# Recognition of an acidic, partly nonpolar surface by a helical minibinder

A surface that mixes carboxylates with exposed hydrocarbon poses two chemical problems at once. A partner must cover the nonpolar groups, and it must compensate any charged group that it deprives of water. The site studied here, on a DUF7674 domain-containing protein, was of this kind: a largely helical face with aspartates and glutamates set among leucine, valine and tyrosine side chains.

Target sequence: MYKYKEAINILINNFSELRKVYEENIDDYEDLPYVFYESVFVKFILDKANCYDEEKLKTIFIFVEDMFTNGDEETKNLIGVAIIESLYYEEDSKTKEILLKYFGKLTKKSFEDCSPKQM

Starting minibinder, 67 residues: SKQAIVDLMMRSYPAKKALIDGYYALQEKLRALKRAGKGESPEGRETAQQIADAKEVILMYQAARAQ

A model of the two together, with the target as the first chain:
Amino acid sequence: MYKYKEAINILINNFSELRKVYEENIDDYEDLPYVFYESVFVKFILDKANCYDEEKLKTIFIFVEDMFTNGDEETKNLIGVAIIESLYYEEDSKTKEILLKYFGKLTKKSFEDCSPKQM
Amino acid sequence: SKQAIVDLMMRSYPAKKALIDGYYALQEKLRALKRAGKGESPEGRETAQQIADAKEVILMYQAARAQ
């Protein structure tokens, strides 16, 4: 089970490209997983969509689905709020169409649940 | 108040995004000021204070999300 307190380490261990970003900017991100996931990981996702890196996109959304499946409740909330909600409100519809191709079942459900139907 | 900002972030994506993006932008600003030798200038100290205030709000927001 993925624990919320380990969220930044889990991300860096699965995507080692992000370790340098964290370690060189530790004051920005220490104890702030919502910032690191929303500002750094979402940018990484969007960059990979923009360069059509299919293998990385597959890996990313296998990881996201795994976090929804095997994360504690706080981790699931982090994924939905920091990642999925950010992708839902992405202004570039072509980017969103590319990303949707790689969503797992729980990820797709979370994305659809972002629809404004309650306040 | 900081609690009022957190409450808004809990119910509004634009409010949450603005606060978090603002925090990131302030950190980039402080780094640029430090590279220019202005980290201890009045602008550098003001930026550092804005970062501290935003960080407290984000920590409160994360605690509220953990409930």

Nothing was measured in a laboratory; all structures and outcomes were computed predictions. Each mutant carried one replacement in the binder and was compared with the incumbent, the best design up to that point. A replacement was carried forward only if its mutant ranked higher.

## 1. Y13W

Tyr13, on binder helix 2, lay against target Glu85, Ser86 and Tyr89. Its replacement by tryptophan had essentially no predicted effect on binding, and tyrosine stayed. The indole covered the same residues, suggesting that either ring could serve. Binder Lys16 lost its links to target Val81 and Glu85, while hydrogen bonds appeared elsewhere.

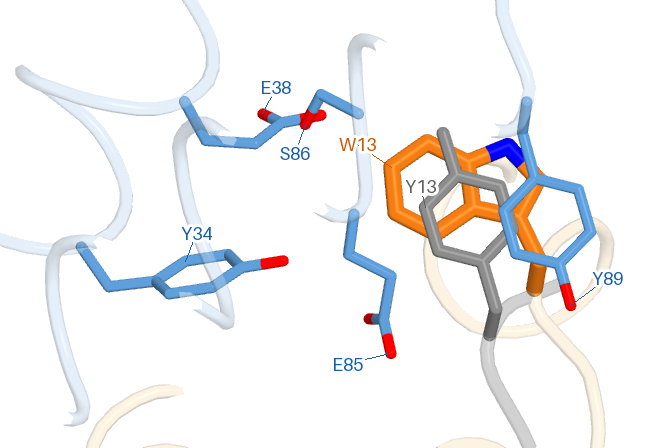
Y13W, with the old side chain in gray, the new one in orange, and target residues including Glu85, Ser86 and Tyr89 in blue. These views use one predicted model apiece and draw its polar contacts as dashes; a bond that most other predictions lack is treated as absent in the text.

## 2. Y23M

Methionine replaced Tyr23 of binder helix 2, which hydrogen-bonded to the target backbone at Asp27 and Asp28 and touched Asp28, Leu32 and Val35. The modeled complex suggested that Y23M greatly loosened binding relative to the incumbent. Methionine reached only Val35, and the binder shifted on the target. A flexible thioether probably could not stand in for a ring and hydroxyl that together fixed the helix in place.

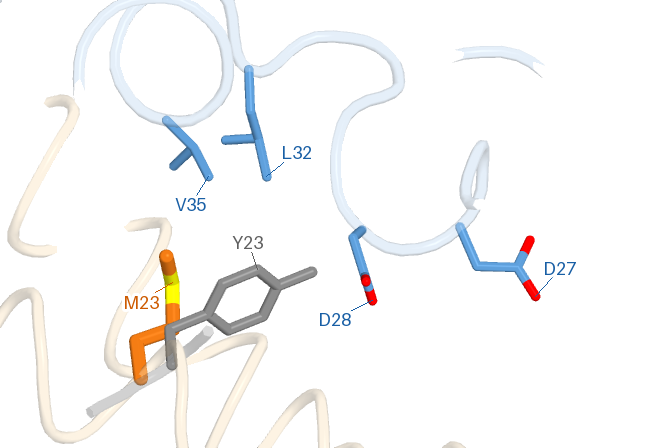
Y23M beside target Asp27, Asp28, Leu32 and Val35.

## 3. Y13I

Isoleucine was next substituted for binder Tyr13, the ring resting on target Glu85, Ser86 and Tyr89. With Y13I, the design was predicted to rank below the incumbent as a binder. Isoleucine kept Glu85 and Tyr89 but lost Ser86. Since tryptophan had been tolerated, this patch appeared to prefer a broad aromatic face to a short, branched chain.

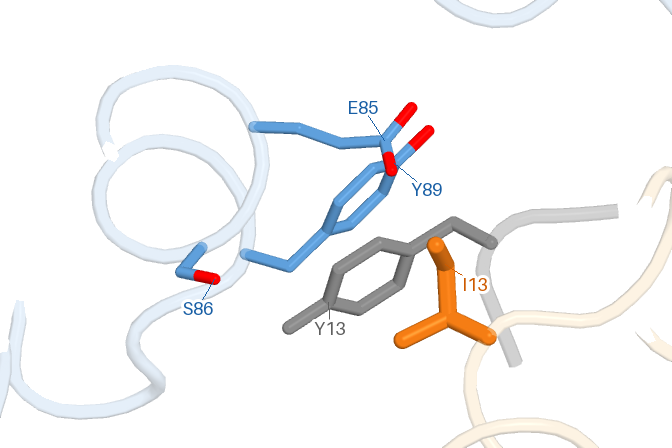
Y13I with target Glu85, Ser86 and Tyr89.

## 4. Q27R

Gln27 of binder helix 2, which touched target Asp28, was changed to arginine. The computed effect on binding was negative. Arginine formed a salt bridge with Asp28 and also reached target Asp27, so the contacts alone did not explain the decline. The ion pair may not have repaid the cost of confining and desolvating a long, charged side chain.

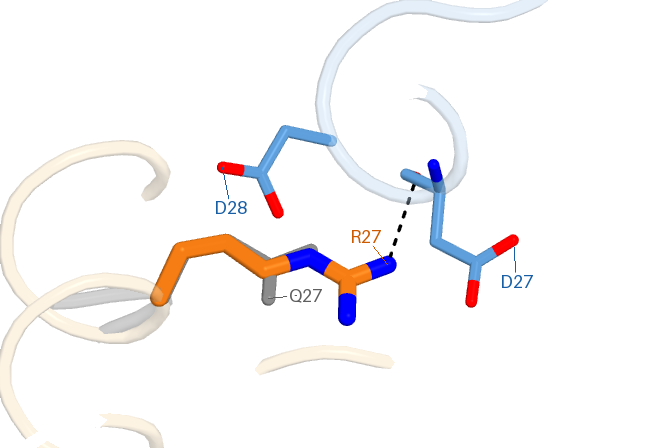
Q27R near target Asp27 and Asp28.

## 5. R65Y

Arg65, on binder helix 3, lay across target Tyr34 and Val81 and hydrogen-bonded through its backbone to target Asn77. The prediction for R65Y was favorable, and this mutant became the incumbent. Tyrosine preserved those interactions and added close contact with Asn77; elsewhere, binder Tyr24 and Lys55 gained hydrogen bonds. A rigid ring plausibly suited this mostly nonpolar patch better than a flexible cation.

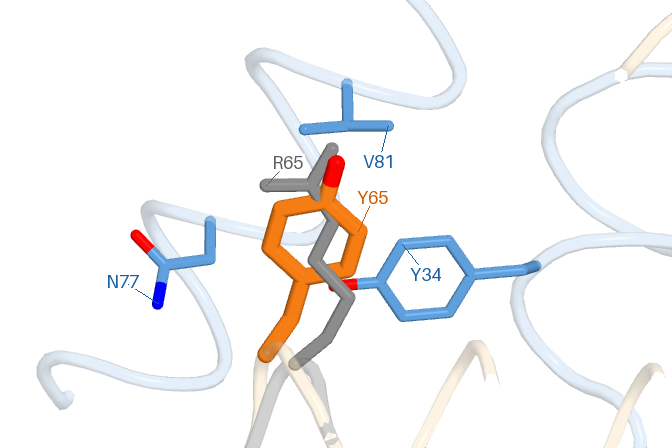
R65Y among target Tyr34, Asn77 and Val81.

## 6. R31G

Glycine replaced Arg31 of binder helix 2, a salt-bridge partner of target Asp28. Modeling pointed to much weaker binding than the incumbent's. Glycine made no stable contact with the target, and binder Tyr23 and Tyr24 lost hydrogen bonds to target Asp27 and Tyr29, respectively. Both the missing ion pair and the poor helix propensity of glycine may have contributed.

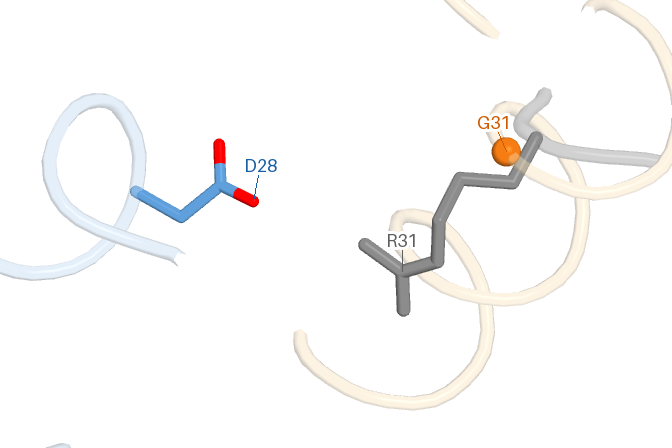
R31G opposite target Asp28.

## 7. K16I

Lys16, on binder helix 2, bridged target Glu38 and Glu85 and donated a hydrogen bond to the backbone of target Val81. With K16I, the design fell far below the incumbent in predicted binding. Isoleucine only grazed target Tyr34 and Val81. The likely cause was the removal of an ammonium group from between two carboxylates, whose charge a hydrocarbon could not offset.

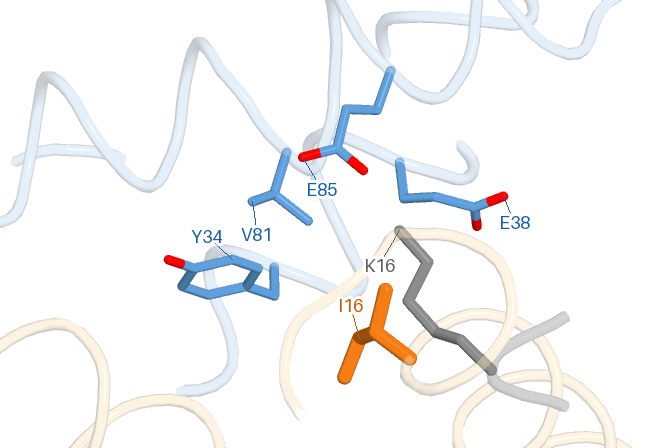
K16I with target Tyr34, Glu38, Val81 and Glu85.

## 8. Y65A

Binder Tyr65, in contact with target Tyr34, Asn77 and Val81, was cut back to alanine. The modeled effect on binding was strongly negative. Only the Tyr34 contact survived, and even the backbone hydrogen bond to Asn77 disappeared. The position evidently called for a side chain large enough to span the patch, as both arginine and tyrosine had done.

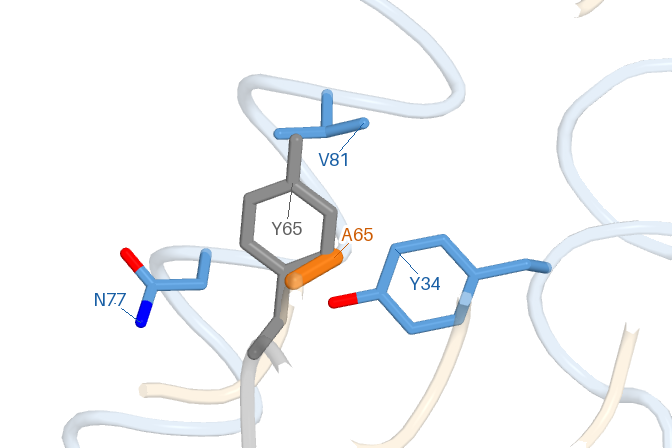
Y65A facing target Tyr34, Asn77 and Val81.

## 9. Q27K

In the incumbent, binder Gln27 touched target Asp28 and hydrogen-bonded to the backbone of target Asp27. Its replacement by lysine was computed to be highly unfavorable. Lysine kept those contacts and paired with both aspartates, but binder Tyr23 lost its hydrogen bonds to their backbone. That disruption may have deepened a penalty already seen with arginine: neither cation matched the neutral amide.

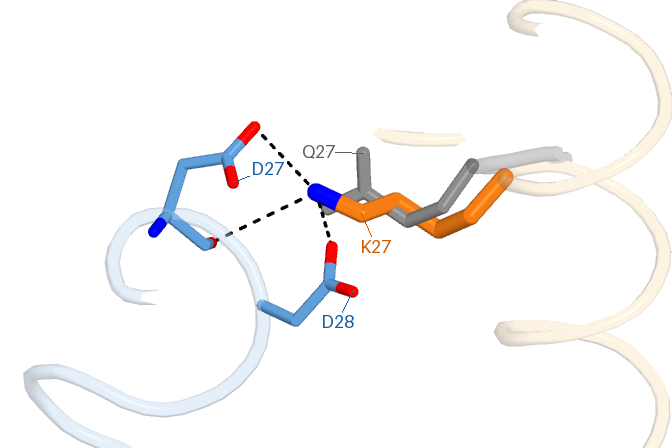
Q27K beside target Asp27 and Asp28.

## 10. I58A

Alanine replaced Ile58 of binder helix 3, which sat against target Leu32 and Val35. The modeled complex indicated far looser binding than with the incumbent. The methyl group scarcely reached either residue, and binder Tyr24 lost its hydrogen bonds to target Tyr29 and Ser39. The truncation probably left a gap at the nonpolar center that added contacts from binder Ile20 and Tyr23 could not make good.

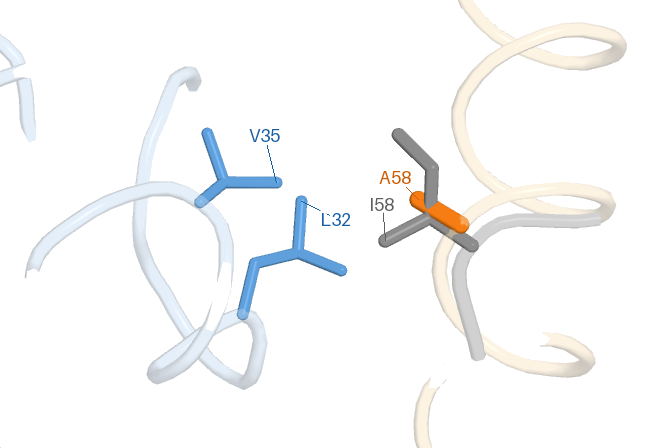
I58A with target Leu32 and Val35.

## 11. I58R

The same isoleucine, the binder's contact with target Leu32 and Val35, was then changed to arginine. This mutant was expected to rank far below the incumbent as a binder. Its placement on the target was too uncertain for contacts to be assigned. Presumably bulk alone was insufficient, since burying a charge against aliphatic groups is costly.

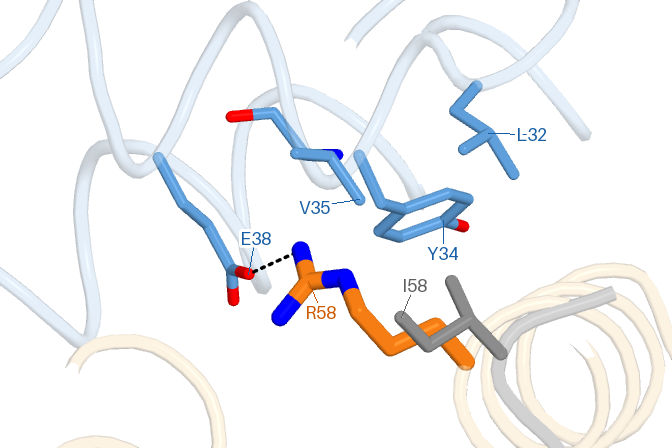
I58R with target Leu32, Tyr34, Val35 and Glu38.

## 12. K16R

Arginine replaced binder Lys16, the partner of target Glu38, Glu85 and the Val81 backbone. The predicted effect on binding was neutral, and lysine was retained. Arginine reproduced the salt bridges and the hydrogen bond, although binder Tyr13 lost contact with Glu85. Set beside K16I, this implied that charge and hydrogen-bond donation mattered more than the shape of the cation.

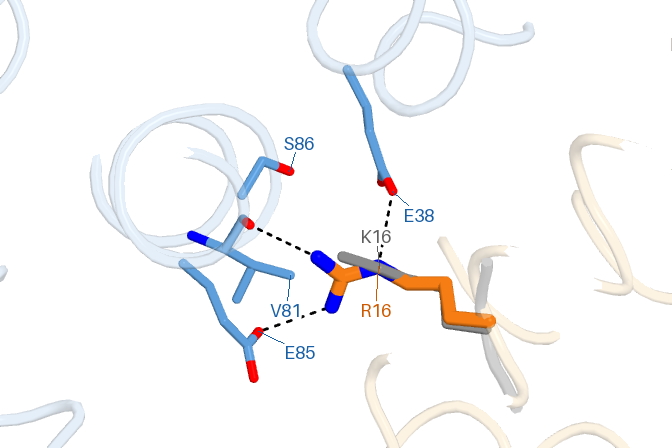
K16R among target Glu38, Val81, Glu85 and Ser86.

## 13. Y24L

Tyr24, on binder helix 2, hydrogen-bonded to target Tyr29 and Ser39 and leaned on both, as well as on target Val35. Y24L was computed to favor binding, and it joined R65Y in a new incumbent. Leucine gave up the hydrogen bonds and fitted against target Asp28, Tyr29 and Val35, while binder Ile20 regained contact with Val35. A smaller side chain may have let the surfaces settle together more comfortably.

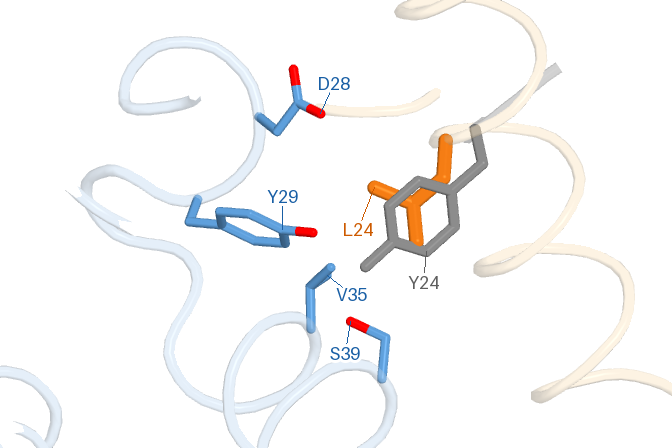
Y24L with target Asp28, Tyr29, Val35 and Ser39.

## 14. A66L

Ala66, near the end of binder helix 3, touched target Glu74. The modeled complex suggested that leucine here left binding about unchanged, so alanine stayed. Leucine reached target Tyr4 as well as Glu74. Extra contact so close to the binder's terminus was perhaps too exposed to count for much.

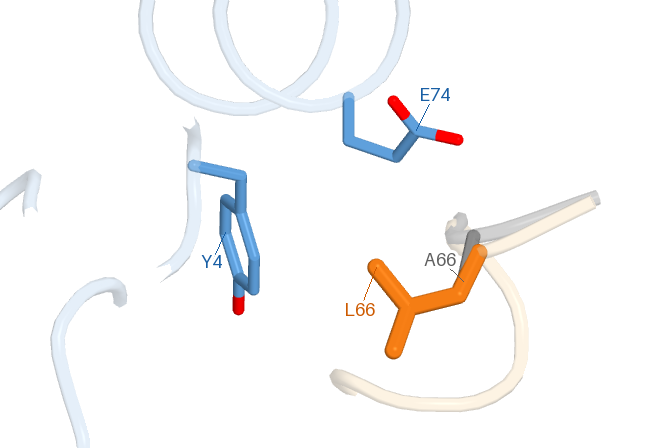
A66L near target Tyr4 and Glu74.

## 15. L24H

Histidine replaced binder Leu24, which adjoined target Asp28, Tyr29 and Val35. In predicted binding the mutant stood alongside the incumbent, which kept its place. Histidine touched Tyr29 and restored the hydrogen bond to target Ser39, but lost Asp28 and Val35. Polar and nonpolar contacts thus seemed exchangeable here, and the advantage over tyrosine may have lain in compactness.

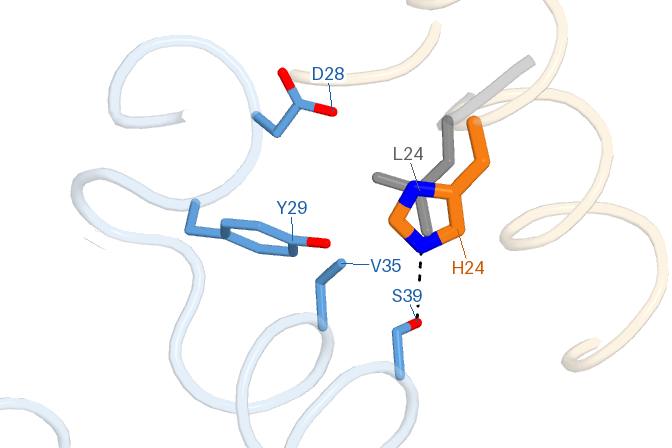
L24H beside target Asp28, Tyr29, Val35 and Ser39.

## 16. Q62Y

Gln62, on binder helix 3, hydrogen-bonded to the target backbone at Asp31 and Tyr34 and lay along Leu32, Pro33 and Tyr34. The computed effect of Q62Y on binding was severely negative. Tyrosine touched target Tyr34 and Val81 and bonded to target Glu38, but the backbone bonds were gone, and binder Tyr61 and Tyr65 lost contact with Tyr34. The ring apparently could not mimic the paired donor and acceptor of the amide, and it may have crowded its neighbors.

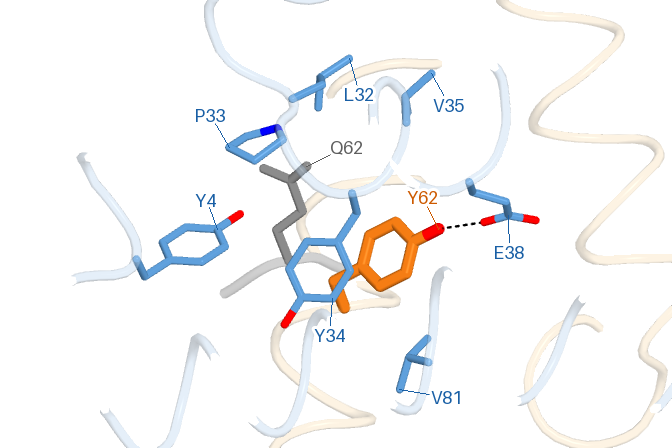
Q62Y amid target residues including Leu32, Pro33, Tyr34, Glu38 and Val81.

## 17. Y61M

Tyr61 of binder helix 3, which flanked target Tyr34, was changed to methionine. The predicted effect was essentially null, and the replacement was not kept. Methionine maintained the Tyr34 contact, and binder Lys16 gained contact with target Val81. Nonpolar bulk seemed sufficient here, with no evident need for a ring or hydroxyl.

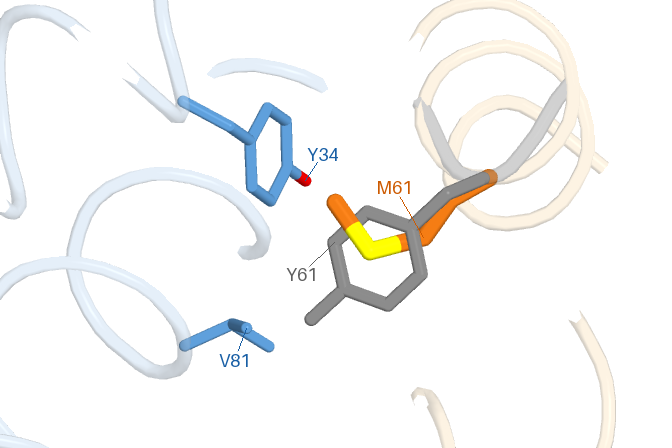
Y61M with target Tyr34 and Val81.

## 18. A66N

Asparagine replaced binder Ala66, next to target Glu74. Modeling indicated no appreciable change in binding, and the incumbent stood. Like leucine, asparagine touched both Tyr4 and Glu74 of the target. Similar results for small, nonpolar and polar side chains suggested that this edge of the site discriminated little.

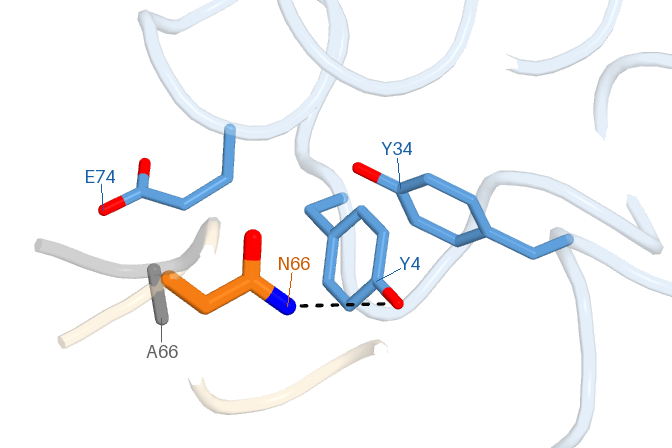
A66N near target Tyr4, Tyr34 and Glu74.

## 19. Y13W

Binder Tyr13, still against target Glu85, Ser86 and Tyr89, was again changed to tryptophan, now in the presence of Y24L and R65Y. The mutant was predicted to bind on a par with the incumbent and was not adopted. Tryptophan held the same contacts, and binder Lys16 once more lost its links to target Val81 and Glu85. Its salt bridge with target Glu38 persisted, hinting that this was the more important pairing.

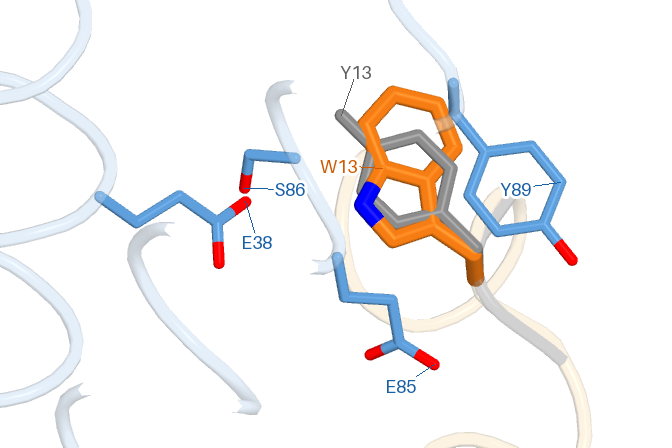
Y13W with target Glu38, Glu85, Ser86 and Tyr89.

## The final design and the preferences of the site

The best design of the series carried Y24L and R65Y. It ranked far above the starting design in predicted binding, and its interface was modeled with confidence.

Final sequence: SKQAIVDLMMRSYPAKKALIDGYLALQEKLRALKRAGKGESPEGRETAQQIADAKEVILMYQAAYAQ

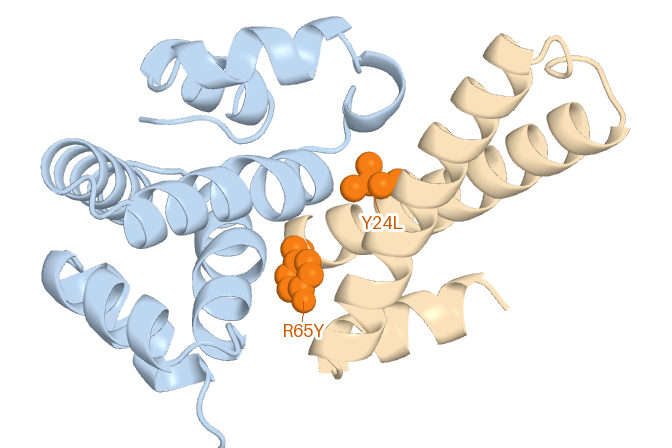
The whole final complex, with the target in pale blue, the binder in pale orange, and the Y24L and R65Y side chains as orange spheres.

The predictions favored a well-filled nonpolar center. On the binder, this meant a bulky aliphatic residue at 58 against target Leu32 and Val35, and a tyrosine at 23 that covered the same pair while bonding to the target backbone. Tyrosine was also preferred at binder position 65, across target Tyr34, Asn77 and Val81, whereas position 24 did better with the more compact leucine or histidine.

Around that center, the models favored precisely placed polar groups on the binder: lysine or arginine at 16 for target Glu38 and Glu85, arginine at 31 for target Asp28, and glutamines at 27 and 62 for the target backbone. Binder position 13 accepted either aromatic residue tried, 61 accepted methionine, and 66 was permissive.

The predictions argued against truncating binder positions 31, 58 or 65, removing the ring at 13 or 23, removing the charge at 16, and introducing a charge at 58 or a ring at 62. They also disfavored a cation at 27 despite its new salt bridges. Even on this acidic surface, positive charge was predicted to help only at particular positions.